User: What is the target?

Model: It is RelE2, a bacterial toxin. The site spans a strand near its N-terminus and the helices that follow.

User: I have an 86-residue minibinder for it.

Target sequence: MPIVWLPAAVQDIIHIRTYISDNDPVSARNVAQRIDQSVSNLAKMPNMGRPGRLLGTRELVVSGTPYLAVYRVQNSRVEILRVLHGRQPFPDNDTI

Starting binder: SVLDEIVDALYELFKKNKSVDFADIILVIENENGSDLLAIIRIKKPKATKEELKKEIKKPLKKYKGKIIEVYIQIGRKTFKLKFKN

Computed backbone of the complex, before any changes:
């Protein structure tokens, strides 16, 4: 099942990298790689995330990081909607 | 080519940002199965020639098979989206 990175999720990755790079540039690179690797598993196992807080979404905890990927399975694709810090307030439906 | 456009943009960005030690190239690559892959390439040679930059970018790209559909360059806390024709 193909994975599609929606624009908001790519921007979340960019923002995460900027935030971490201010304090630890090596960790910034590793976190982005772990997020991509974890998300790639959804191509074969789209249901491995838990049911998301937003109806119709699922959440994949990215192992070894405080981040989770918010995604949905739609039109035979896994759409990566956001990448959020686990303690971040969840965005409104209107922003996804 | 997309690679030449990345090299040209990165070369000019390093010229404009002489105090930075590196830049990151963030690529969205659509593989042959239609899945997106996220590739991140760090370039630590701010004074490299375009030819040297091309080598530095091309080498890690070899492990990705697919079509580049989006490119971003992060340098000195700034992010630039590269426009190119597919």
């Amino acid at each position: 099942m193909p994975i599609v990175w929606l624009p908001a999720a790519v921007q979340d990755i960019i923002h995460i990298r900027t935030y971490i790079s201010d304090n630890d540039p090596v960790s910034a690179r590793n976190v982005a790689q772990r997020i991509d690797q974890s998300v790639s598993n959804l191509a074969k196992m789209p249901n491995m995330g838990r049911p998301g807080r937003l109806l119709g979404t699922r959440e994949l905890v990215v192992s070894g990081t405080p981040y989770l990927a918010v995604y949905r399975v739609q039109n035979s694709r896994v759409e990566i909607l956001r990448v959020l810090h686990g303690r971040q307030p969840f965005p409104d439906n209107d922003t996804i | 080519s997309v690679l030449d456009e990345i090299v040209d943009a990165l070369y000019e960005l390093f010229k404009k940002n002489k105090s930075v030690d590196f830049a990151d190239i963030i690529l969205v690559i659509e593989n042959e199965n239609g899945s997106d892959l996220l590739a991140i390439i760090r370039i630590k040679k701010p004074k490299a020639t375009k030819e040297e930059l091309k080598k530095e970018i091309k080498k890690p790209l070899k492990k990705y098979k697919g079509k580049i559909i989006e490119v971003y360059i992060q340098i000195g806390r700034k992010t630039f989206k590269l426009k190119f024709k597919n």

How are swaps judged?

Model: Each variant is compared with the parent, the best design so far. All structures and binding outcomes here are computed predictions, and none has been measured.

User: Binder K67, on strand 3, has no steady contact with the target. Is the K67R variant going to bind worse?

Model: No, it is predicted to bind about equally, so the parent stays. Arginine keeps the positive charge and likewise finds no lasting partner.

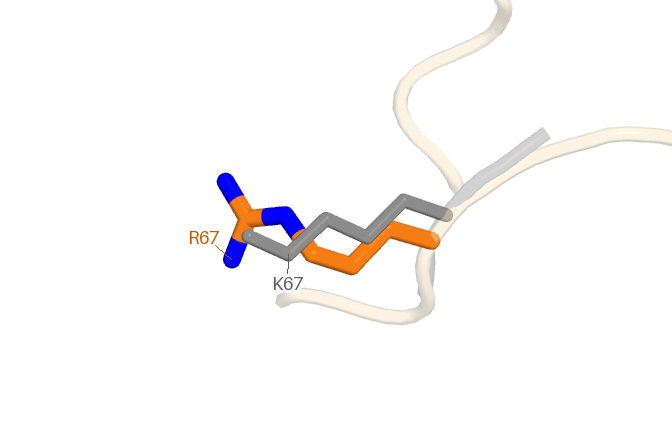
K67R, with the old side chain gray and the new one orange; target residues, blue in close-ups, are too distant to appear. Here and below, any dashes link polar atoms that lie close in one sampled model; some don't hold up in repeat predictions, and the text doesn't count them.

User: Binder L38, on strand 2, rests against target W5. How does L38D look for binding?

Model: Poor; predicted binding deteriorates. No reliable bound arrangement emerges, probably because a short, charged side chain is a bad substitute for leucine against an aromatic ring.

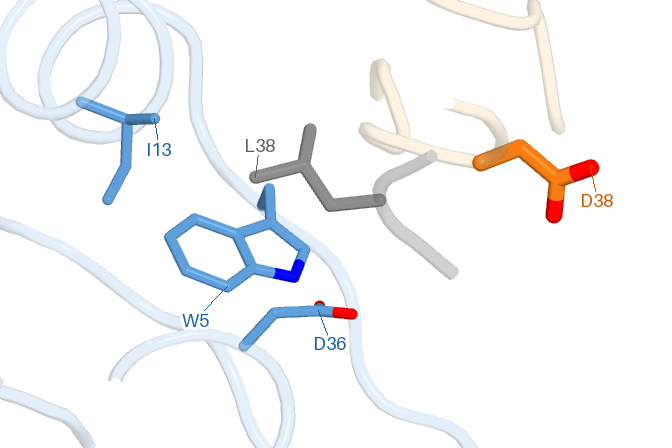
L38D with target W5, I13 and D36.

User: Binder R42, on strand 2, lies near another positive charge, target R17. Does R42W weaken or strengthen the grip?

Model: It weakens the predicted grip and leaves the binder's placement uncertain. Removing the repulsion is apparently not enough, and the bulky indole may be hard to accommodate.

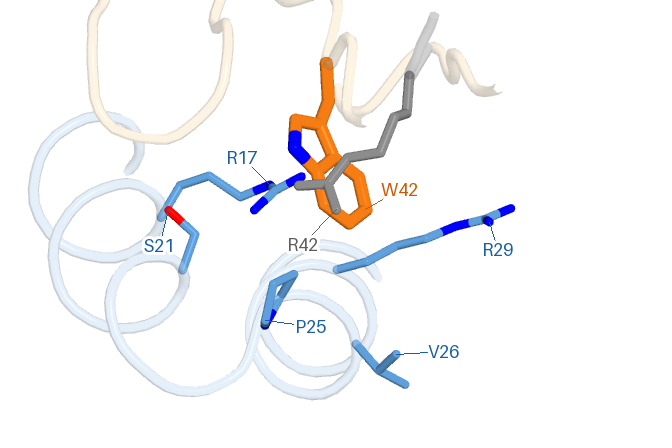
R42W with target R17, S21, P25, V26 and R29.

User: Binder R77, in a loop, forms a salt bridge with target D22. Would R77A make binding worse or better?

Model: Worse, in the prediction, with no dependable model of the complex. Alanine cannot pair with the carboxylate, which likely explains the loss.

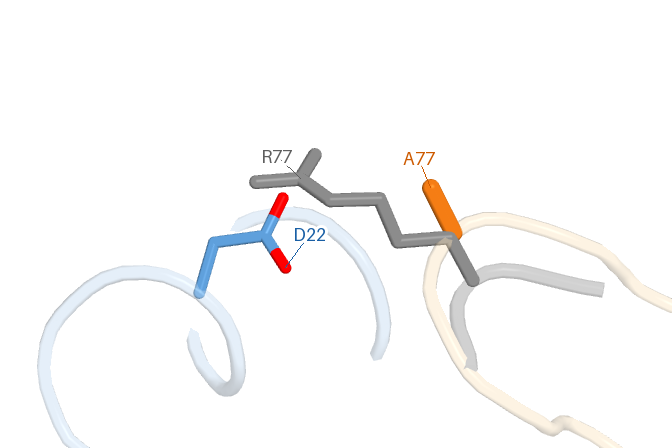
R77A with target D22.

User: Binder V28, on strand 1, grazes target V10. Binder D36, on strand 2, hydrogen-bonds to the backbone of target I3 and W5 and touches V4 and W5, while binder R42 sits near target R17. Following V28L, D36M and R42M together, how does the variant compare with the parent?

Model: It is predicted to bind worse, and its position on the target is unresolved. With three simultaneous swaps, none can be singled out as the cause.

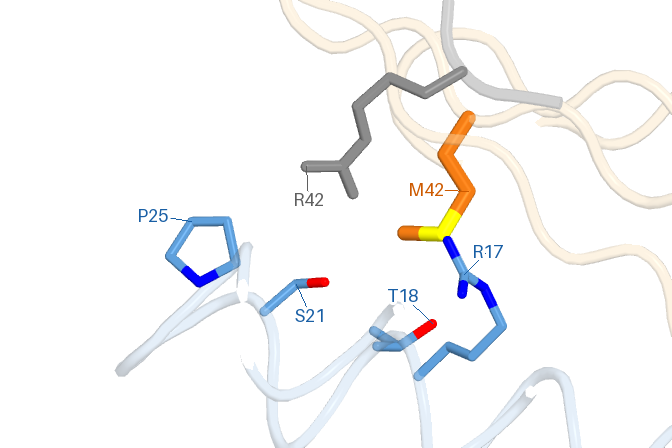
R42M, with the variant laid onto the parent's pose, beside target R17, T18, S21 and P25.

User: On strand 2, binder G34 brushes target P2 and I3, binder L38 meets target W5, and binder R42 neighbors target R17. Is the variant with G34A, L38A and R42V going to bind worse?

Model: Yes, it is expected to bind worse, and it has no clear docking position. Lost packing against target W5 is plausible, though the other swaps may contribute.

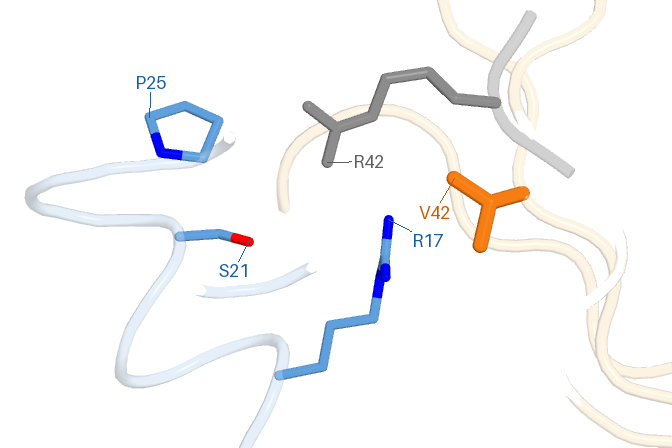
R42V with target R17, S21 and P25.

User: Binder Q74, on strand 3, lies against target I14 and hydrogen-bonds to its backbone, as well as to target R17 and T18. How does Q74W look?

Model: Poor; modelled binding deteriorates, and the new contacts are uncertain. Tryptophan probably cannot reproduce the bonds of a slim amide that both donates and accepts them.

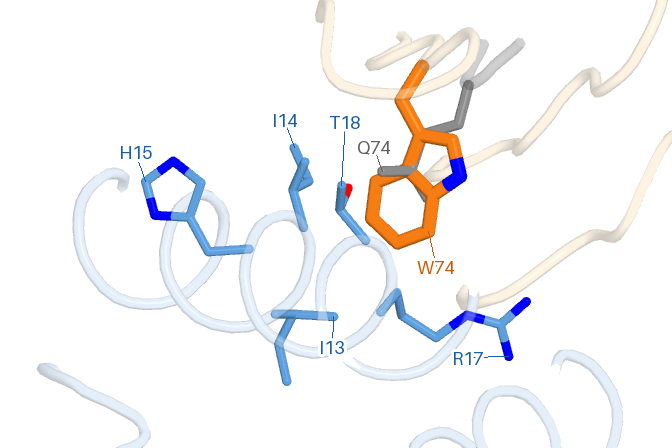
Q74W with target I13, I14, H15, R17 and T18.

User: Back at binder R77 and its salt bridge to target D22, does R77Q weaken or strengthen the grip?

Model: It weakens the computed grip, again without a trustworthy placement. Both alanine and polar glutamine fall short, suggesting that this parent benefits from arginine's charge or reach.

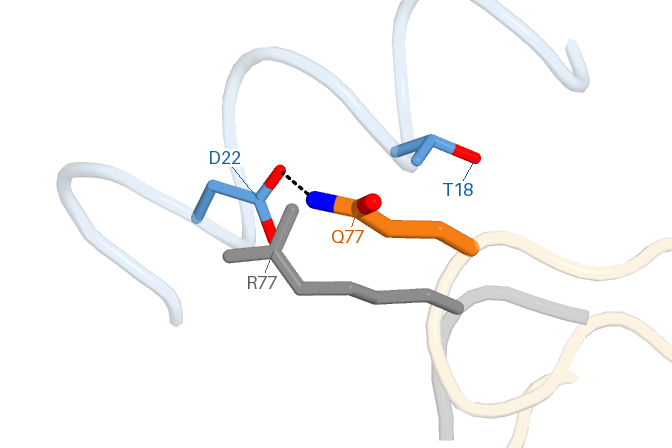
R77Q with target T18 and D22.

User: Binder L37, on strand 2, makes no consistent target contact. Would L37R make binding worse or better?

Model: Far better, by prediction, and this variant becomes the parent. Binder R37 lies against target D36 and S40 and forms a salt bridge with that aspartate, while binder I40 gains contact with target A32. The long, positive side chain seems to reach an acidic partner that leucine could not use.

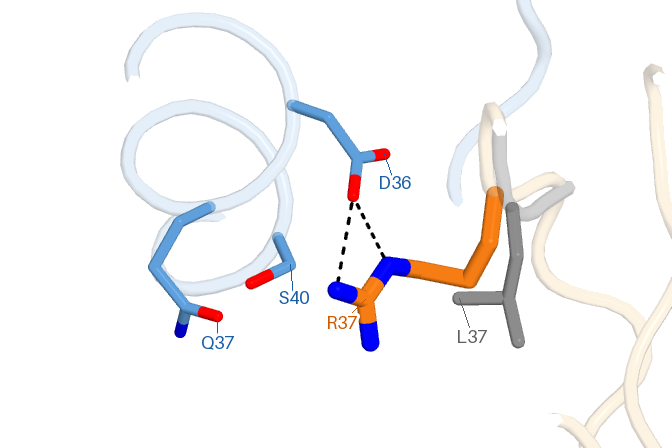
L37R with target D36, Q37 and S40.

User: Binder L38 now touches target W5, I13 and D36, with a backbone hydrogen bond to the last. Following L38Q, how does the variant compare with the new parent?

Model: It is predicted to bind far worse, with no settled arrangement on the target. As with aspartate, a polar group probably suits the greasy surface of target W5 and I13 badly.

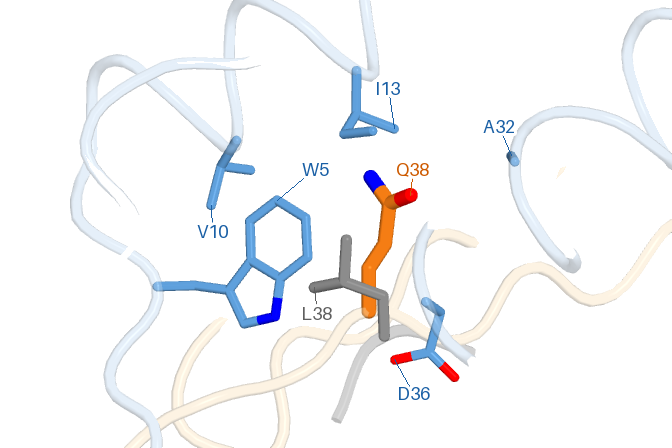
L38Q, overlaid on the parent's pose, with target W5, V10, I13, A32 and D36.

User: Binder I40, on strand 2, contacts target R17 and A32. Is the I40V variant going to bind worse?

Model: No, about equally in the model, so the parent keeps isoleucine. Valine touches target R17 but no longer A32, suggesting that the extra methyl group adds little.

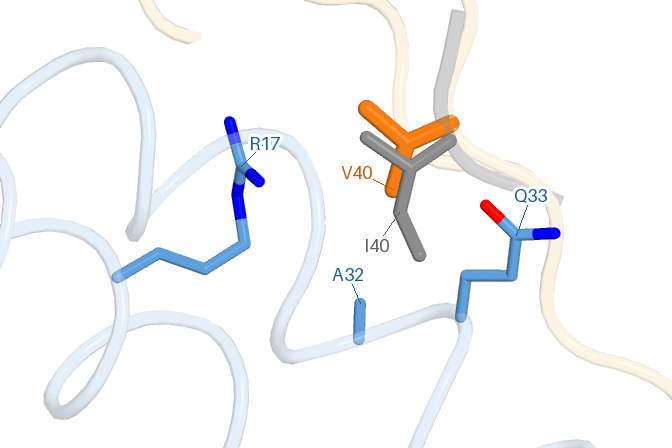
I40V with target R17, A32 and Q33.

User: The binder's own D36 pairs backbone to backbone with target I3, touches V4 and W5, and hydrogen-bonds to the W5 backbone. How does D36Q look?

Model: Promising: predicted binding improves, and D36Q joins L37R in the parent. Glutamine keeps both hydrogen bonds and the target V4 contact, though not the packing against W5.

Elsewhere, binder F22 meets target P25, and binder I40 trades target R17 for R29 and a backbone hydrogen bond to Q33. Binder S35 stops packing against target I3, and binder Q74 loses its bond to target T18. A neutral amide may be easier to bury beside the target strand than a carboxylate, but so many shifts leave the cause uncertain.

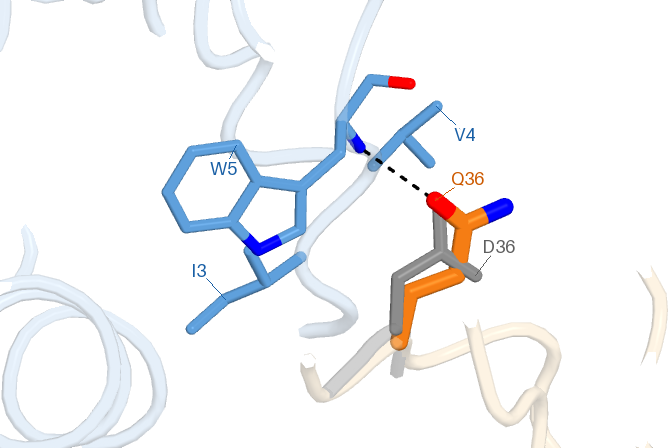
D36Q with target I3, V4 and W5.

User: With binder I40 now against target R29, A32 and Q33, does I40V weaken or strengthen the grip?

Model: Neither; the predicted grip is essentially unchanged, and the parent stays. Valine touches target R17 instead. Among other shifts, binder D24 gains packing with target R17 while binder Q74 and G76 lose contacts with it, and Q74 regains its bond to target T18. These changes may roughly cancel.

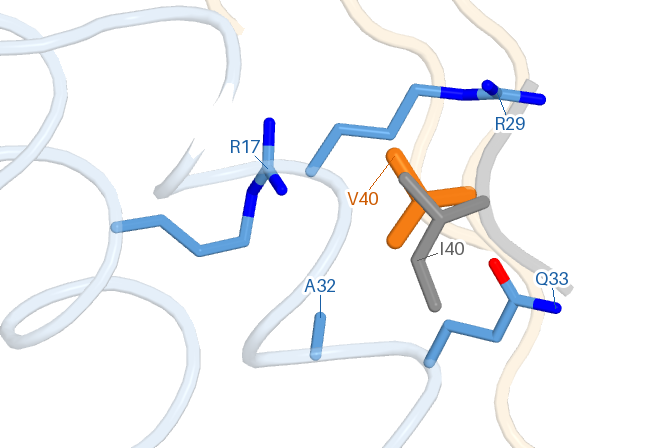
I40V with target R17, R29, A32 and Q33.

User: Binder L38 touches target W5, I13 and D36. Binder R42 is near target R17, lies against R29 and hydrogen-bonds to the P25 backbone. Binder Y72, on strand 3, covers target V10 and I14. Would L38I, R42M and Y72F together make binding worse or better?

Model: Better, as modelled, and all three carry forward. Binder I38 keeps target W5 and D36 but loses I13, binder M42 nestles against target P25, V26 and R29, and binder F72 still covers target V10 and I14. Binder F22 also gains packing with target R17, and binder V28 with target V10.

Methionine plausibly relieves charge repulsion while supplying a flexible nonpolar surface. Still, no swap is isolated here, and R42M also belongs to an earlier combination that fares worse.

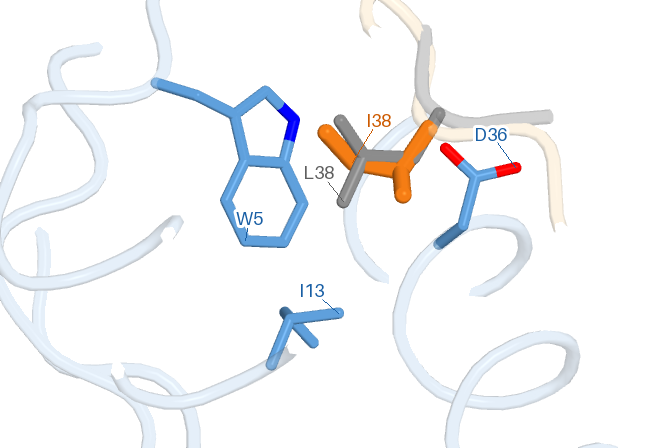
L38I with target W5, I13 and D36.

User: Binder F22, in a loop, touches target R17 and P25, binder V28 meets target V10, and binder I38 meets target W5 and D36. Following F22W, V28A and I38A, how does the variant compare with the parent?

Model: It is expected to bind far worse, and no credible complex emerges. The alanines may leave gaps in the nonpolar packing, or tryptophan may crowd its neighbors; the effects cannot be separated.

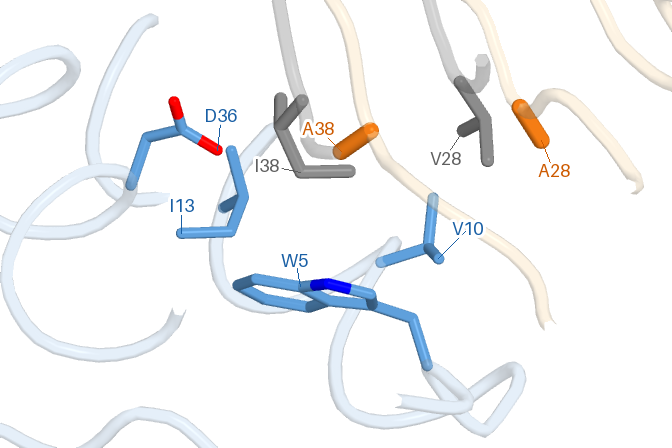
I38A and V28A with target W5, V10, I13 and D36.

User: Binder P46 is in a loop with no lasting target contact. Is the P46K variant going to bind worse?

Model: No, predicted binding is about equal, and the parent keeps proline. Lysine does not engage the target either, which probably explains the indifference.

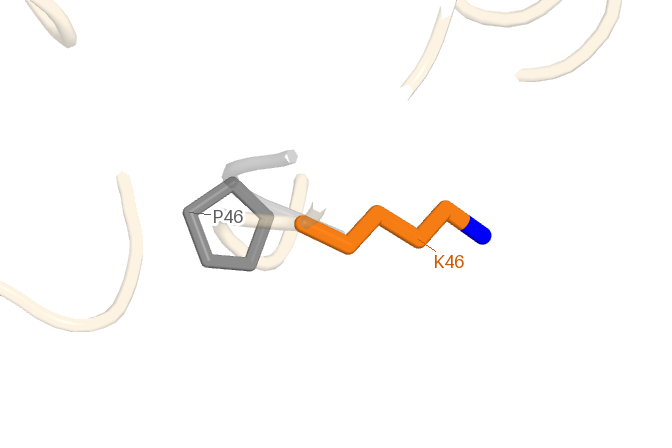
P46K, with no target residue near enough to draw.

User: Binder Q36 hydrogen-bonds to the backbone of target I3 and W5 and rests against V4. How does Q36V look?

Model: Poor; computed binding deteriorates sharply, and the docking becomes unreliable. Valine generally suits strands, but its side chain cannot hydrogen-bond to target W5, which may be the costly loss.

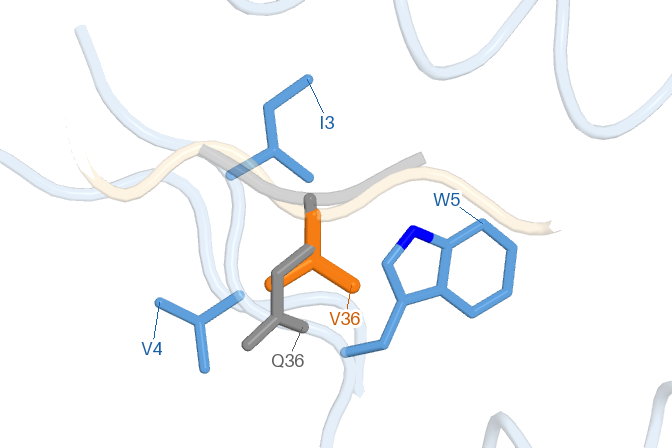
Q36V with target I3, V4 and W5.

User: At that same glutamine, beside target I3, V4 and W5, does Q36F weaken or strengthen the grip?

Model: It greatly weakens the predicted grip, leaving no well-defined contacts. Small and large nonpolar side chains both fare badly, which points to a need for hydrogen bonding more than for a particular size.

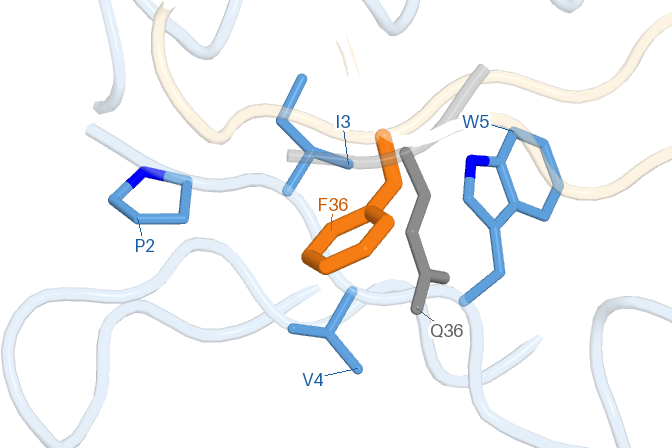
Q36F with target P2, I3, V4 and W5.

User: Binder M42 sits against target P25, V26 and R29. Would M42F make binding worse or better?

Model: Neither, according to the prediction, so methionine stays. Phenylalanine touches only target R29. Binder D24 gains a salt bridge to that arginine, while binder F22 loses contact with target R17, so gains may offset losses.

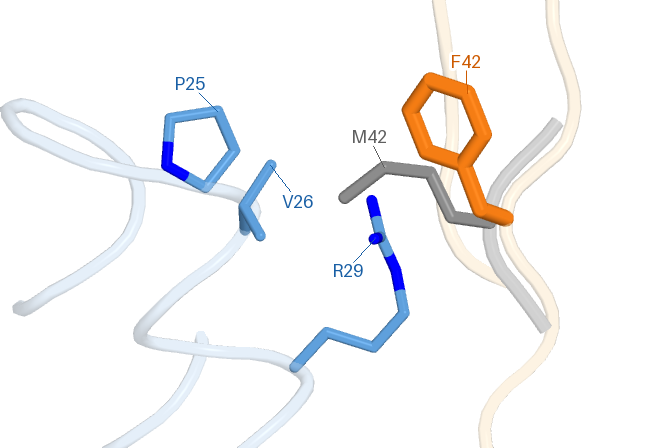
M42F with target P25, V26 and R29.

User: Which design is best overall?

Model: The one carrying D36Q, L37R, L38I, R42M and Y72F. It is predicted to bind far better than the starting binder, with a confidently modelled interface.

Final binder: SVLDEIVDALYELFKKNKSVDFADIILVIENENGSQRIAIIMIKKPKATKEELKKEIKKPLKKYKGKIIEVFIQIGRKTFKLKFKN

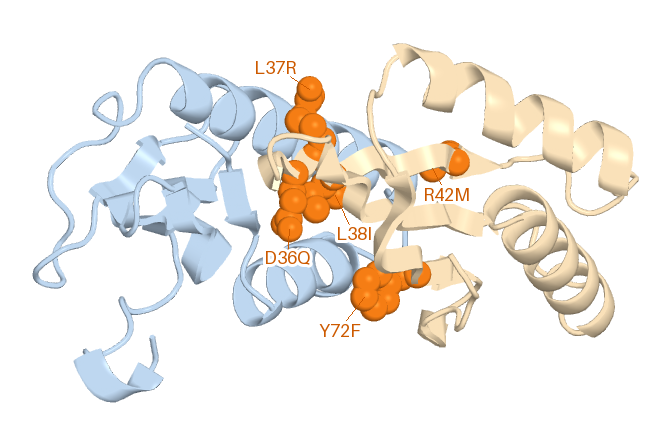
The whole final complex, with the target pale blue, the binder pale orange and side chains that differ from the start as orange spheres.

User: What does this target want from a binder?

Model: The predictions favor an interface built around binder strand 2, which pairs with the target backbone at I3. They favor glutamine at binder position 36, bonding to the target W5 backbone, and arginine at 37, pairing with target D36 for the clearest gain from a single swap. Binder position 38 suits leucine or isoleucine against target W5, and 40 accepts isoleucine or valine. At binder position 42, near target R29, methionine and phenylalanine do comparably well.

Around that strand, the best model places binder V28 and F72 against target V10, and F72 and T79 against target I14. Binder F22, D24, Q74 and G76 surround target R17, with the aspartate supplying the opposite charge.

On the binder, the predictions argue against valine or phenylalanine at 36 and polar side chains at 38. In the starting design they also disfavor tryptophan at 42 or 74 and the loss of arginine at 77, although its salt bridge is not among the final contacts. The swaps at 46 and 67, which make no steady target contact, leave predicted binding about where it is.